# Shaping a minibinder against a TIGR03083 family protein

The starting design is a helical minibinder of 74 residues, directed at a TIGR03083 family protein from Micromonospora.

Target: MSTAQRHPVTLPGGRADEAYRRVRETAATLLAGSRSAAATPVPTCPEWSVADLVTHLVEVCARVHGRVTGAEPVPVPSGAVPELLELWERLSRPVEEFLDGPMSLDRGIMVMDAFTHELDLRRALDTPPPVDHPALPIAMDVVVKGFAASLEGHGLPPVAAETEYGRWVASAGEPAATMSGPWYEVYLALAGRRSAAQIRSLRWSVDPGRWLPAFTWGPFRMPEPAEAAPRG

Starting binder: SYDLEEVLKRIDDPEVKELFRRAIDMLNSPNFDEEEFNSLVEELKDKMEEKGFSEEKIAGYAFLLKVRAAHYEL

In silico complex, binder last:
Amino acid sequence: MSTAQRHPVTLPGGRADEAYRRVRETAATLLAGSRSAAATPVPTCPEWSVADLVTHLVEVCARVHGRVTGAEPVPVPSGAVPELLELWERLSRPVEEFLDGPMSLDRGIMVMDAFTHELDLRRALDTPPPVDHPALPIAMDVVVKGFAASLEGHGLPPVAAETEYGRWVASAGEPAATMSGPWYEVYLALAGRRSAAQIRSLRWSVDPGRWLPAFTWGPFRMPEPAEAAPRG
Amino acid sequence: SYDLEEVLKRIDDPEVKELFRRAIDMLNSPNFDEEEFNSLVEELKDKMEEKGFSEEKIAGYAFLLKVRAAHYEL
Repeated sequence: MSTAQRHPVTLPGGRADEAYRRVRETAATLLAGSRSAAATPVPTCPEWSVADLVTHLVEVCARVHGRVTGAEPVPVPSGAVPELLELWERLSRPVEEFLDGPMSLDRGIMVMDAFTHELDLRRALDTPPPVDHPALPIAMDVVVKGFAASLEGHGLPPVAAETEYGRWVASAGEPAATMSGPWYEVYLALAGRRSAAQIRSLRWSVDPGRWLPAFTWGPFRMPEPAEAAPRG
Repeated sequence: SYDLEEVLKRIDDPEVKELFRRAIDMLNSPNFDEEEFNSLVEELKDKMEEKGFSEEKIAGYAFLLKVRAAHYEL
């Protein structure tokens, strides 16, 4: 098999266990000392409160815990956020050991899920985006690969994404368009957190219209403008 | 439109198309079984390889299905 000239998506290696642990630790820090935060609506997941978002993260951890240990799934009660965070810490130990293995699609997706929900939590709590988060290289790779797969599924030509951290070409071949912006804006566009209007407002080399359907992929859909996250 | 349905429309090989369709059906089922789903995805990858699909396309199809399975509650 020969590789034609390509622009592969490559980020310096992040460690999946460190990345996941950082999300859990950040959530605990952000939620320490604020009992009223639990009821706060999550703008980017409008059917959820902060407590619902934390519950989801713990439920995902519990499912992976059962899979990697062979144990019966641990029930995740409807409970106060401090109890959820304590449960999450306990369940995450075997999960972090699993994440310490070679990078894989399953490990990458778990990191991407956790990281994206940390961004949702930060939005709900009016906390600025993270700087130099170890999950970003992993999560960016995942969302660009998902977008690339969506482009191919729609029969659309490649798109290059450019941020202050680098350049990725989604799909194979010469890109027909480039979208540029801060990492946070580009990531959120790829992760279903930006409306069509917000995606159009990134710096595009050509009109992005034909590519907009591809921003709906996997679990992600472009939100309506009224439901889009406010800018941070 | 939904990315999985768009991919399904573009699959010409009937055996690959059927496996992909079954994977979509499992994702939409209230009785989702992750172990059974992962087994079906591996069967799909094997069939695609047999039929001469590129490694990139095989990985992409598997990726879309697996990432959807991991986050069906967004």

Helix 4 of the binder supplies most of the interface. Its F63 rests against target L105, V142, K145 and G146, its L64 against target A149, and its V67 against target I109, W217 and P219. Binder K66 and E34 form salt bridges with target D106 and R67, respectively, while D3 and R10 in helix 1 hydrogen-bond to the target backbone.

All structures and binding outcomes here come from computation, not measurement. Each mutant is built from, and compared with, the best design so far, called the working design.

## The rim of the interface

The first mutant is V7R+E56V. Binder V7 only grazes target G153, and E56 grazes target E152. Relative to the working design, predicted binding is about unchanged, so neither mutation is kept. The pose shifts and V56 settles against target A148 and E152, but R7 remains peripheral.

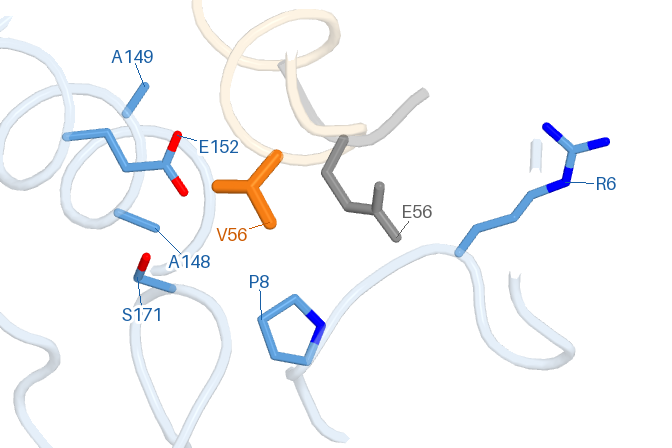
E56V near target A148, A149 and E152, with the old side chain gray, the new one orange and target residues blue, as in all close-ups. Only one of the repeated predictions is pictured each time, with dashes for its possible hydrogen bonds; the description keeps to bonds found in a majority of the models.

In E56A+A70T+E73M, the original residues lie lightly against the target: E56 at E152, A70 at I109, and E73 at W48 and H56. The mutant is predicted to preserve affinity and is set aside. T70 meets target I109 more fully, but M73 finds no lasting partner and binder L74 leaves target P219 and F220, so gains and losses may cancel.

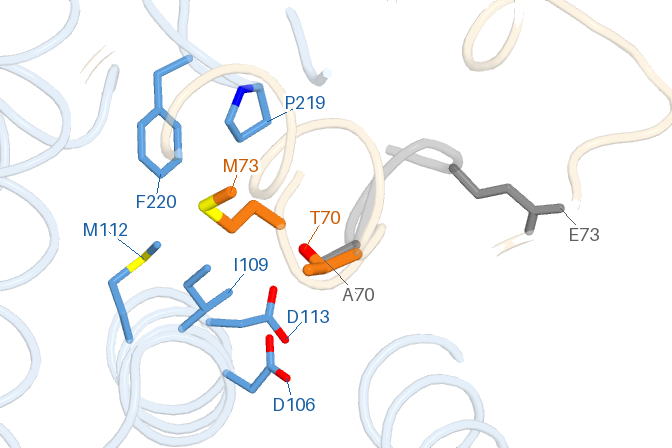
E73M and A70T near target I109, M112 and D113, with the old binder overlaid on the new pose.

Y2F+Y72L replaces tyrosines that skim target R221 and R63, respectively. Introducing the pair leaves modelled affinity much the same, and it is not adopted. F2 lies against target H154, while L72 makes no consistent contact. Neither tyrosine seems to contribute much.

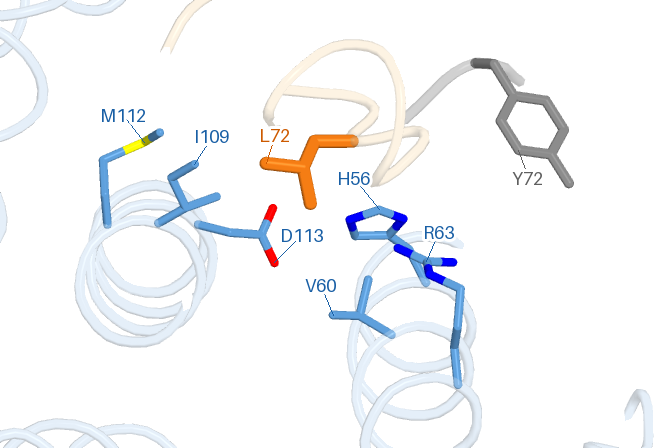
Y72L near target H56, V60 and R63, with the old binder overlaid on the new pose.

Y2I+D3A alters the same marginal Y2 along with D3, which leans on target W217 and hydrogen-bonds to the backbone of G218. Computed binding holds about level, and the working design stands. I2 has no steady partner and A3 loses the hydrogen bond, suggesting that this bond is dispensable here.

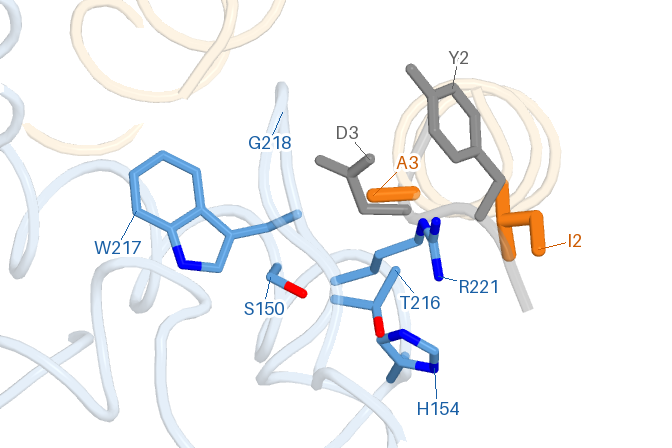
D3A and Y2I near target H154, W217, G218 and R221.

## Helix 4 and its flanks

L64P+K66W replaces the leucine on target A149 and the lysine that touches target L105 and pairs with D106. The mutant is predicted to lower affinity and is discarded. It yields no reliable pose. Proline may disrupt helix 4, and tryptophan cannot form the salt bridge, but their effects are not separated.

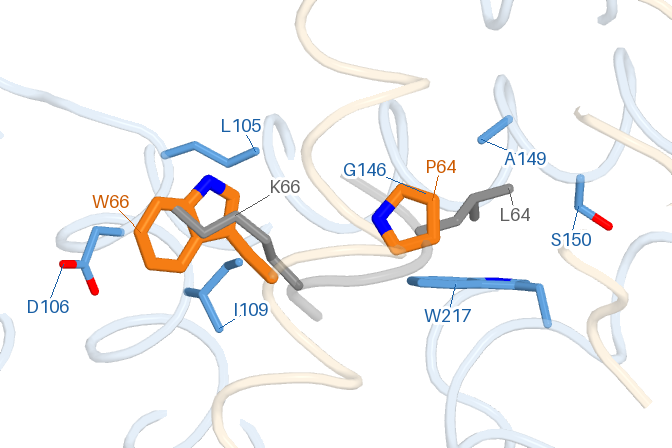
K66W and L64P with target L105, D106, A149 and W217.

Y2H+A59D changes the tyrosine near target R221 and an alanine with no regular contact. Introducing these mutations increases predicted affinity, and this mutant becomes the working design. H2 brushes target H154, and D59 brushes target L105 and K145. Attraction between aspartate and lysine could help, but such faint contacts do not really explain the gain.

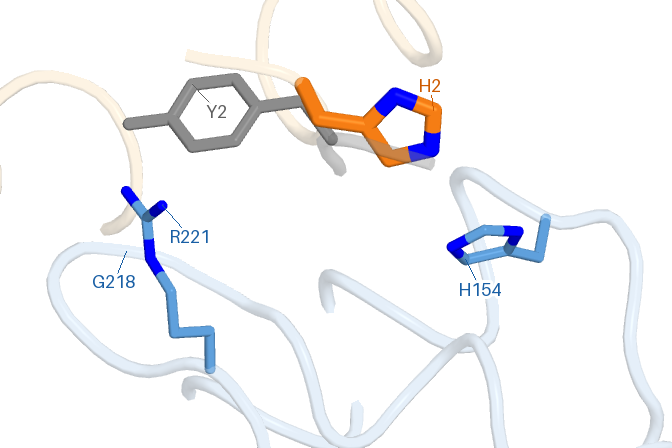
Y2H near target H154, G218 and R221.

E34H+L64H replaces the glutamate paired with target R67 and the leucine on target A149. Modelled binding deteriorates, so the mutant is dropped. No dependable pose emerges. The cause could be the loss of a negative charge, a polar ring in place of a hydrophobic contact, or both.

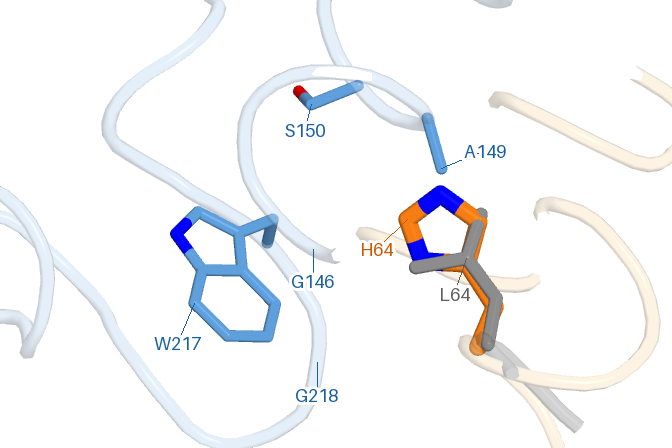
L64H with target G146, A149, S150 and W217.

V7I+R68S alters the valine at the edge of target G153 and the arginine lying against target G218. The mutant is classed as affinity-preserving in the prediction and is not retained. I7 and S68 only graze those same glycines, so the long arginine side chain appears to add little.

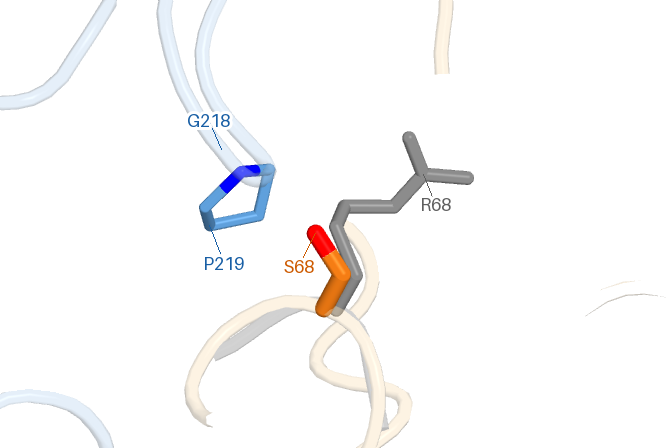
R68S beside target G218 and P219.

V67Y+A70I enlarges two binder residues: V67 contacts target I109 and P219, and A70 hydrogen-bonds through its backbone to target R63. The pair leaves expected affinity about unchanged and is not kept. Y67 extends to target M112 and F220 and hydrogen-bonds to D113, while I70 reaches target V60 and D113. There is evidently room for bulk, but losses elsewhere, including binder E56's hydrogen bond to target A172, may offset it.

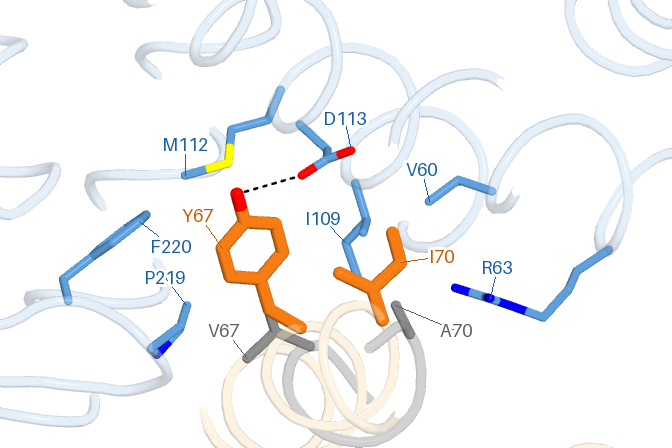
V67Y and A70I among target V60, I109, M112, D113 and F220.

## Contacts with target G153, R67 and G218

R10T+E34K changes the arginine resting on target G153 and the glutamate paired with target R67. Predicted binding weakens, and the working design stays. T10 still contacts target G153, but K34 puts a positive charge next to target R67. Repulsion is a plausible cause, although R10T may contribute.

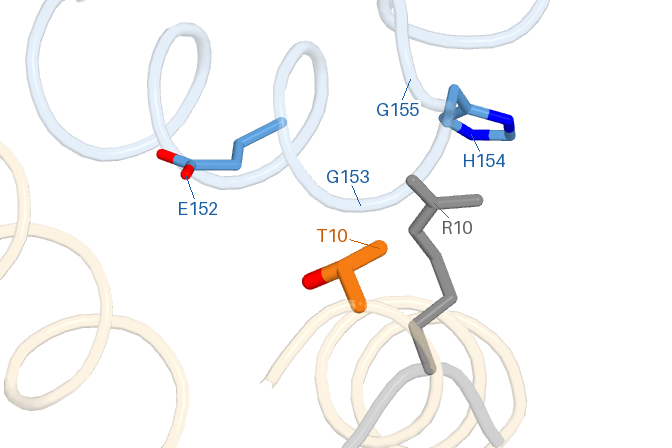
R10T beside target E152, G153 and H154.

L64F+R68K alters the residues on target A149 and G218, respectively. The mutant is computed to preserve affinity and is not adopted. F64 spreads across target G146, A149, S150 and W217, whereas K68 barely reaches target G218. Unlike proline and histidine, phenylalanine is both hydrophobic and comfortable in a helix, which may be why it is tolerated.

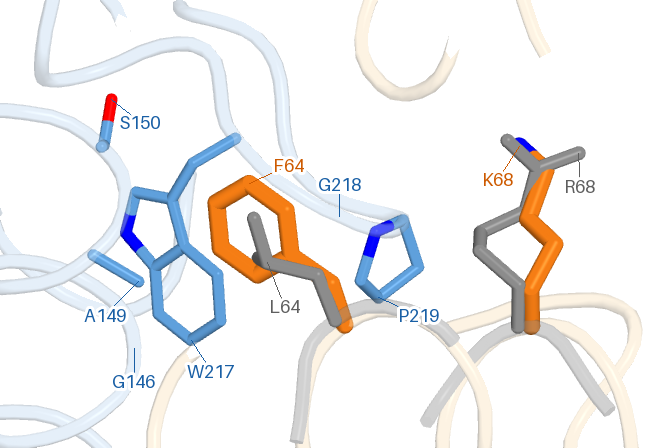
L64F and R68K with target A149, S150, W217 and G218.

R10D+R68M replaces the arginines on target G153 and G218. Introducing the pair decreases predicted affinity, so it is discarded. M68 contacts target G218 and P219, but D10 scarcely touches target G153. Since serine and lysine were tolerated at binder position 68, R10D is the likelier cause, perhaps because a short, charged side chain covers this surface poorly.

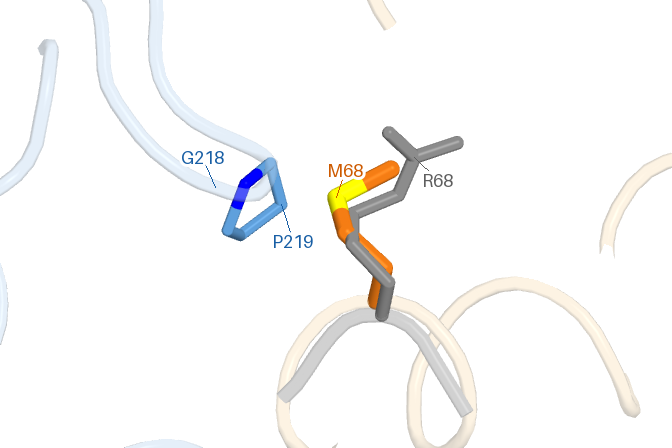
R68M beside target G218 and P219.

L64R+R68H again changes the residues on target A149 and G218. Modelled binding deteriorates sharply, and the mutant is dropped. Its pose cannot be assigned with confidence. Forcing a charge onto a largely nonpolar patch is a likely problem, though R68H is not tested alone.

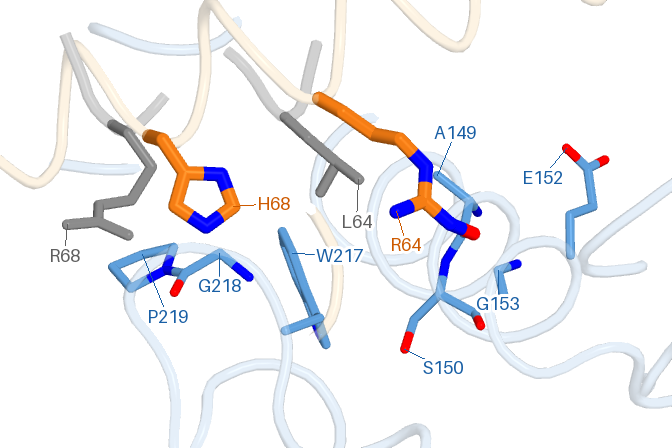
L64R and R68H with target A149, S150, W217 and G218.

## The C-terminal end and the face of helix 4

A70I+L74M changes the alanine whose backbone bonds to target R63 and the terminal leucine, which now grazes target W48. The mutant is predicted to preserve affinity and is set aside. I70 meets target V60 and I109, but M74 has no stable partner. As in the earlier mutants, a larger residue at binder position 70 brings no evident benefit.

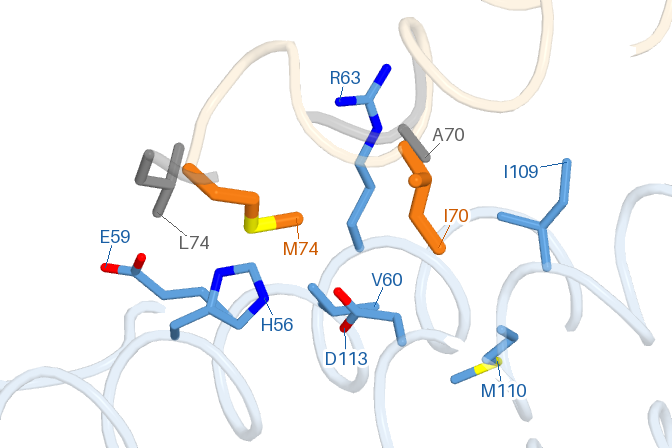
A70I and L74M near target V60, R63, I109 and M110.

In R10L+H71Y+E73M, binder R10 starts on target G153, H71 skims target H56 and R63, and E73 now forms a salt bridge with target R193. Introducing the three greatly increases predicted affinity, and all enter the working design. The pose shifts: L10 meets target H154, Y71 nestles against target I109, M112 and P219, and M73 lies along target R67. Binder K57 and Y61 also engage target E152 and G153, respectively. Burial of nonpolar surface probably outweighs the lost salt bridge, but no single mutation can be credited.

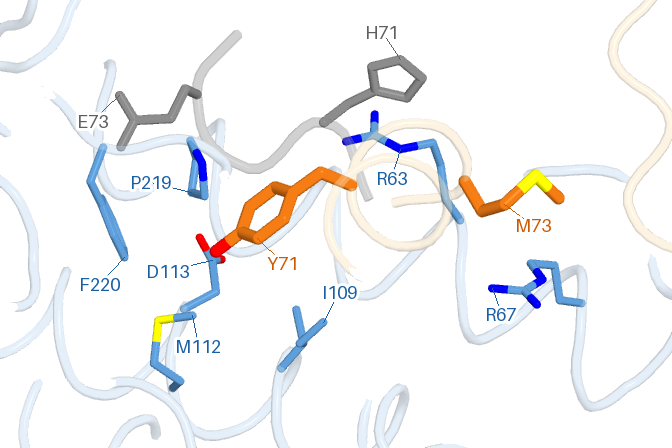
H71Y and E73M with target R67, I109, M112 and P219.

Next comes R68W+L74M. In this pose, binder R68 has no persistent contact, while L74 rests on target V60 and bonds through its backbone to target R63. Computed binding improves greatly, and both mutations are carried forward. W68 covers target G218 and P219, where a flat ring suits the exposed backbone and proline. M74 keeps the leucine's contacts and adds target I109, M110 and D113. L74M appeared earlier without benefit, so any contribution it makes may depend on the new pose or on W68.

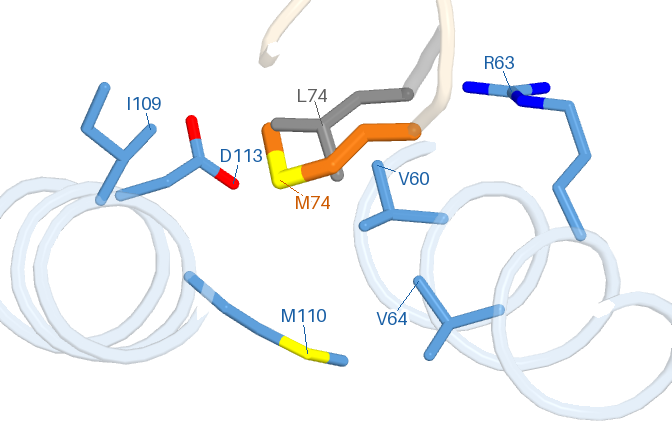
L74M among target V60, R63, I109, M110 and D113.

L10I+L64Q+V67I alters the leucine on target H154, the leucine on target A149 and S150, and the valine on target I109 and W217. The mutant is predicted to lower affinity severely and is not kept. I10 contacts target G153 instead of H154, Q64 hydrogen-bonds to the backbone of target A149, and I67 adds target P219. A polar residue at binder position 64 is again suspect, since one hydrogen bond may not repay the cost of burying an amide, but the other mutations may share responsibility.

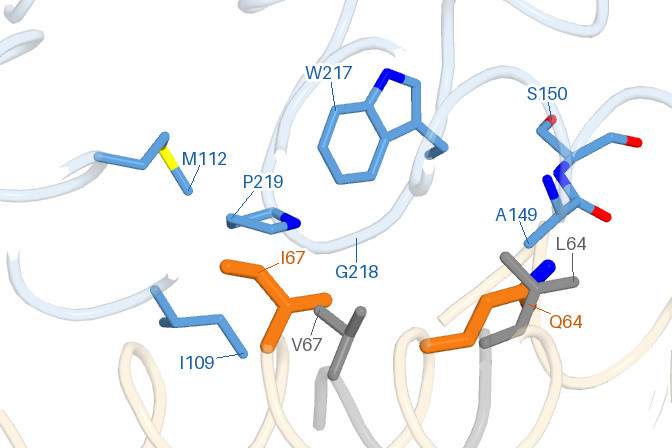
V67I and L64Q with target I109, A149, S150, W217 and P219.

## What the target asks of a binder

The best design carries Y2H+R10L+A59D+R68W+H71Y+E73M+L74M. It is predicted to bind far better than the starting design, with a confidently modelled interface.

Final binder: SHDLEEVLKLIDDPEVKELFRRAIDMLNSPNFDEEEFNSLVEELKDKMEEKGFSEEKIDGYAFLLKVWAAYYMM

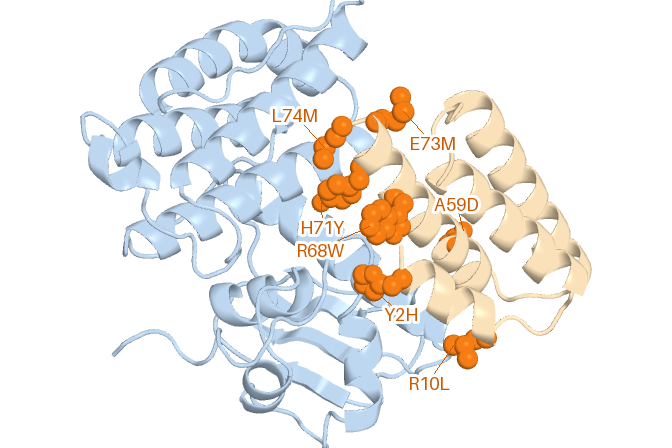
The final complex, with the target pale blue, the binder pale orange and side chains that differ from the start as orange spheres.

The predictions favor a broad hydrophobic face on helix 4. Binder F63 covers target L105, K145, G146 and A149, and V67 meets target I109 and W217. Position 64, over target A149 and S150, suits leucine and tolerates phenylalanine. Every mutant with proline, histidine, arginine or glutamine there fares worse, although each carries other changes.

The largest predicted gains come from groups of aromatic and nonpolar residues: L10 on target H154, W68 on G218 and P219, Y71 on I109, M112 and P219, M73 along R67, and M74 between V60 and M110. H2 and D59 also accompany a gain, for less clear reasons.

The predictions argue against aspartate at binder position 10 and against a positive charge facing target R67. Binder E34's salt bridge is not itself required, since in the final pose that residue sits near the like-charged target D106. Changes tried at binder positions 7, 56, 70 and 72 bring no net gain, and added contacts alone do not guarantee better predicted binding.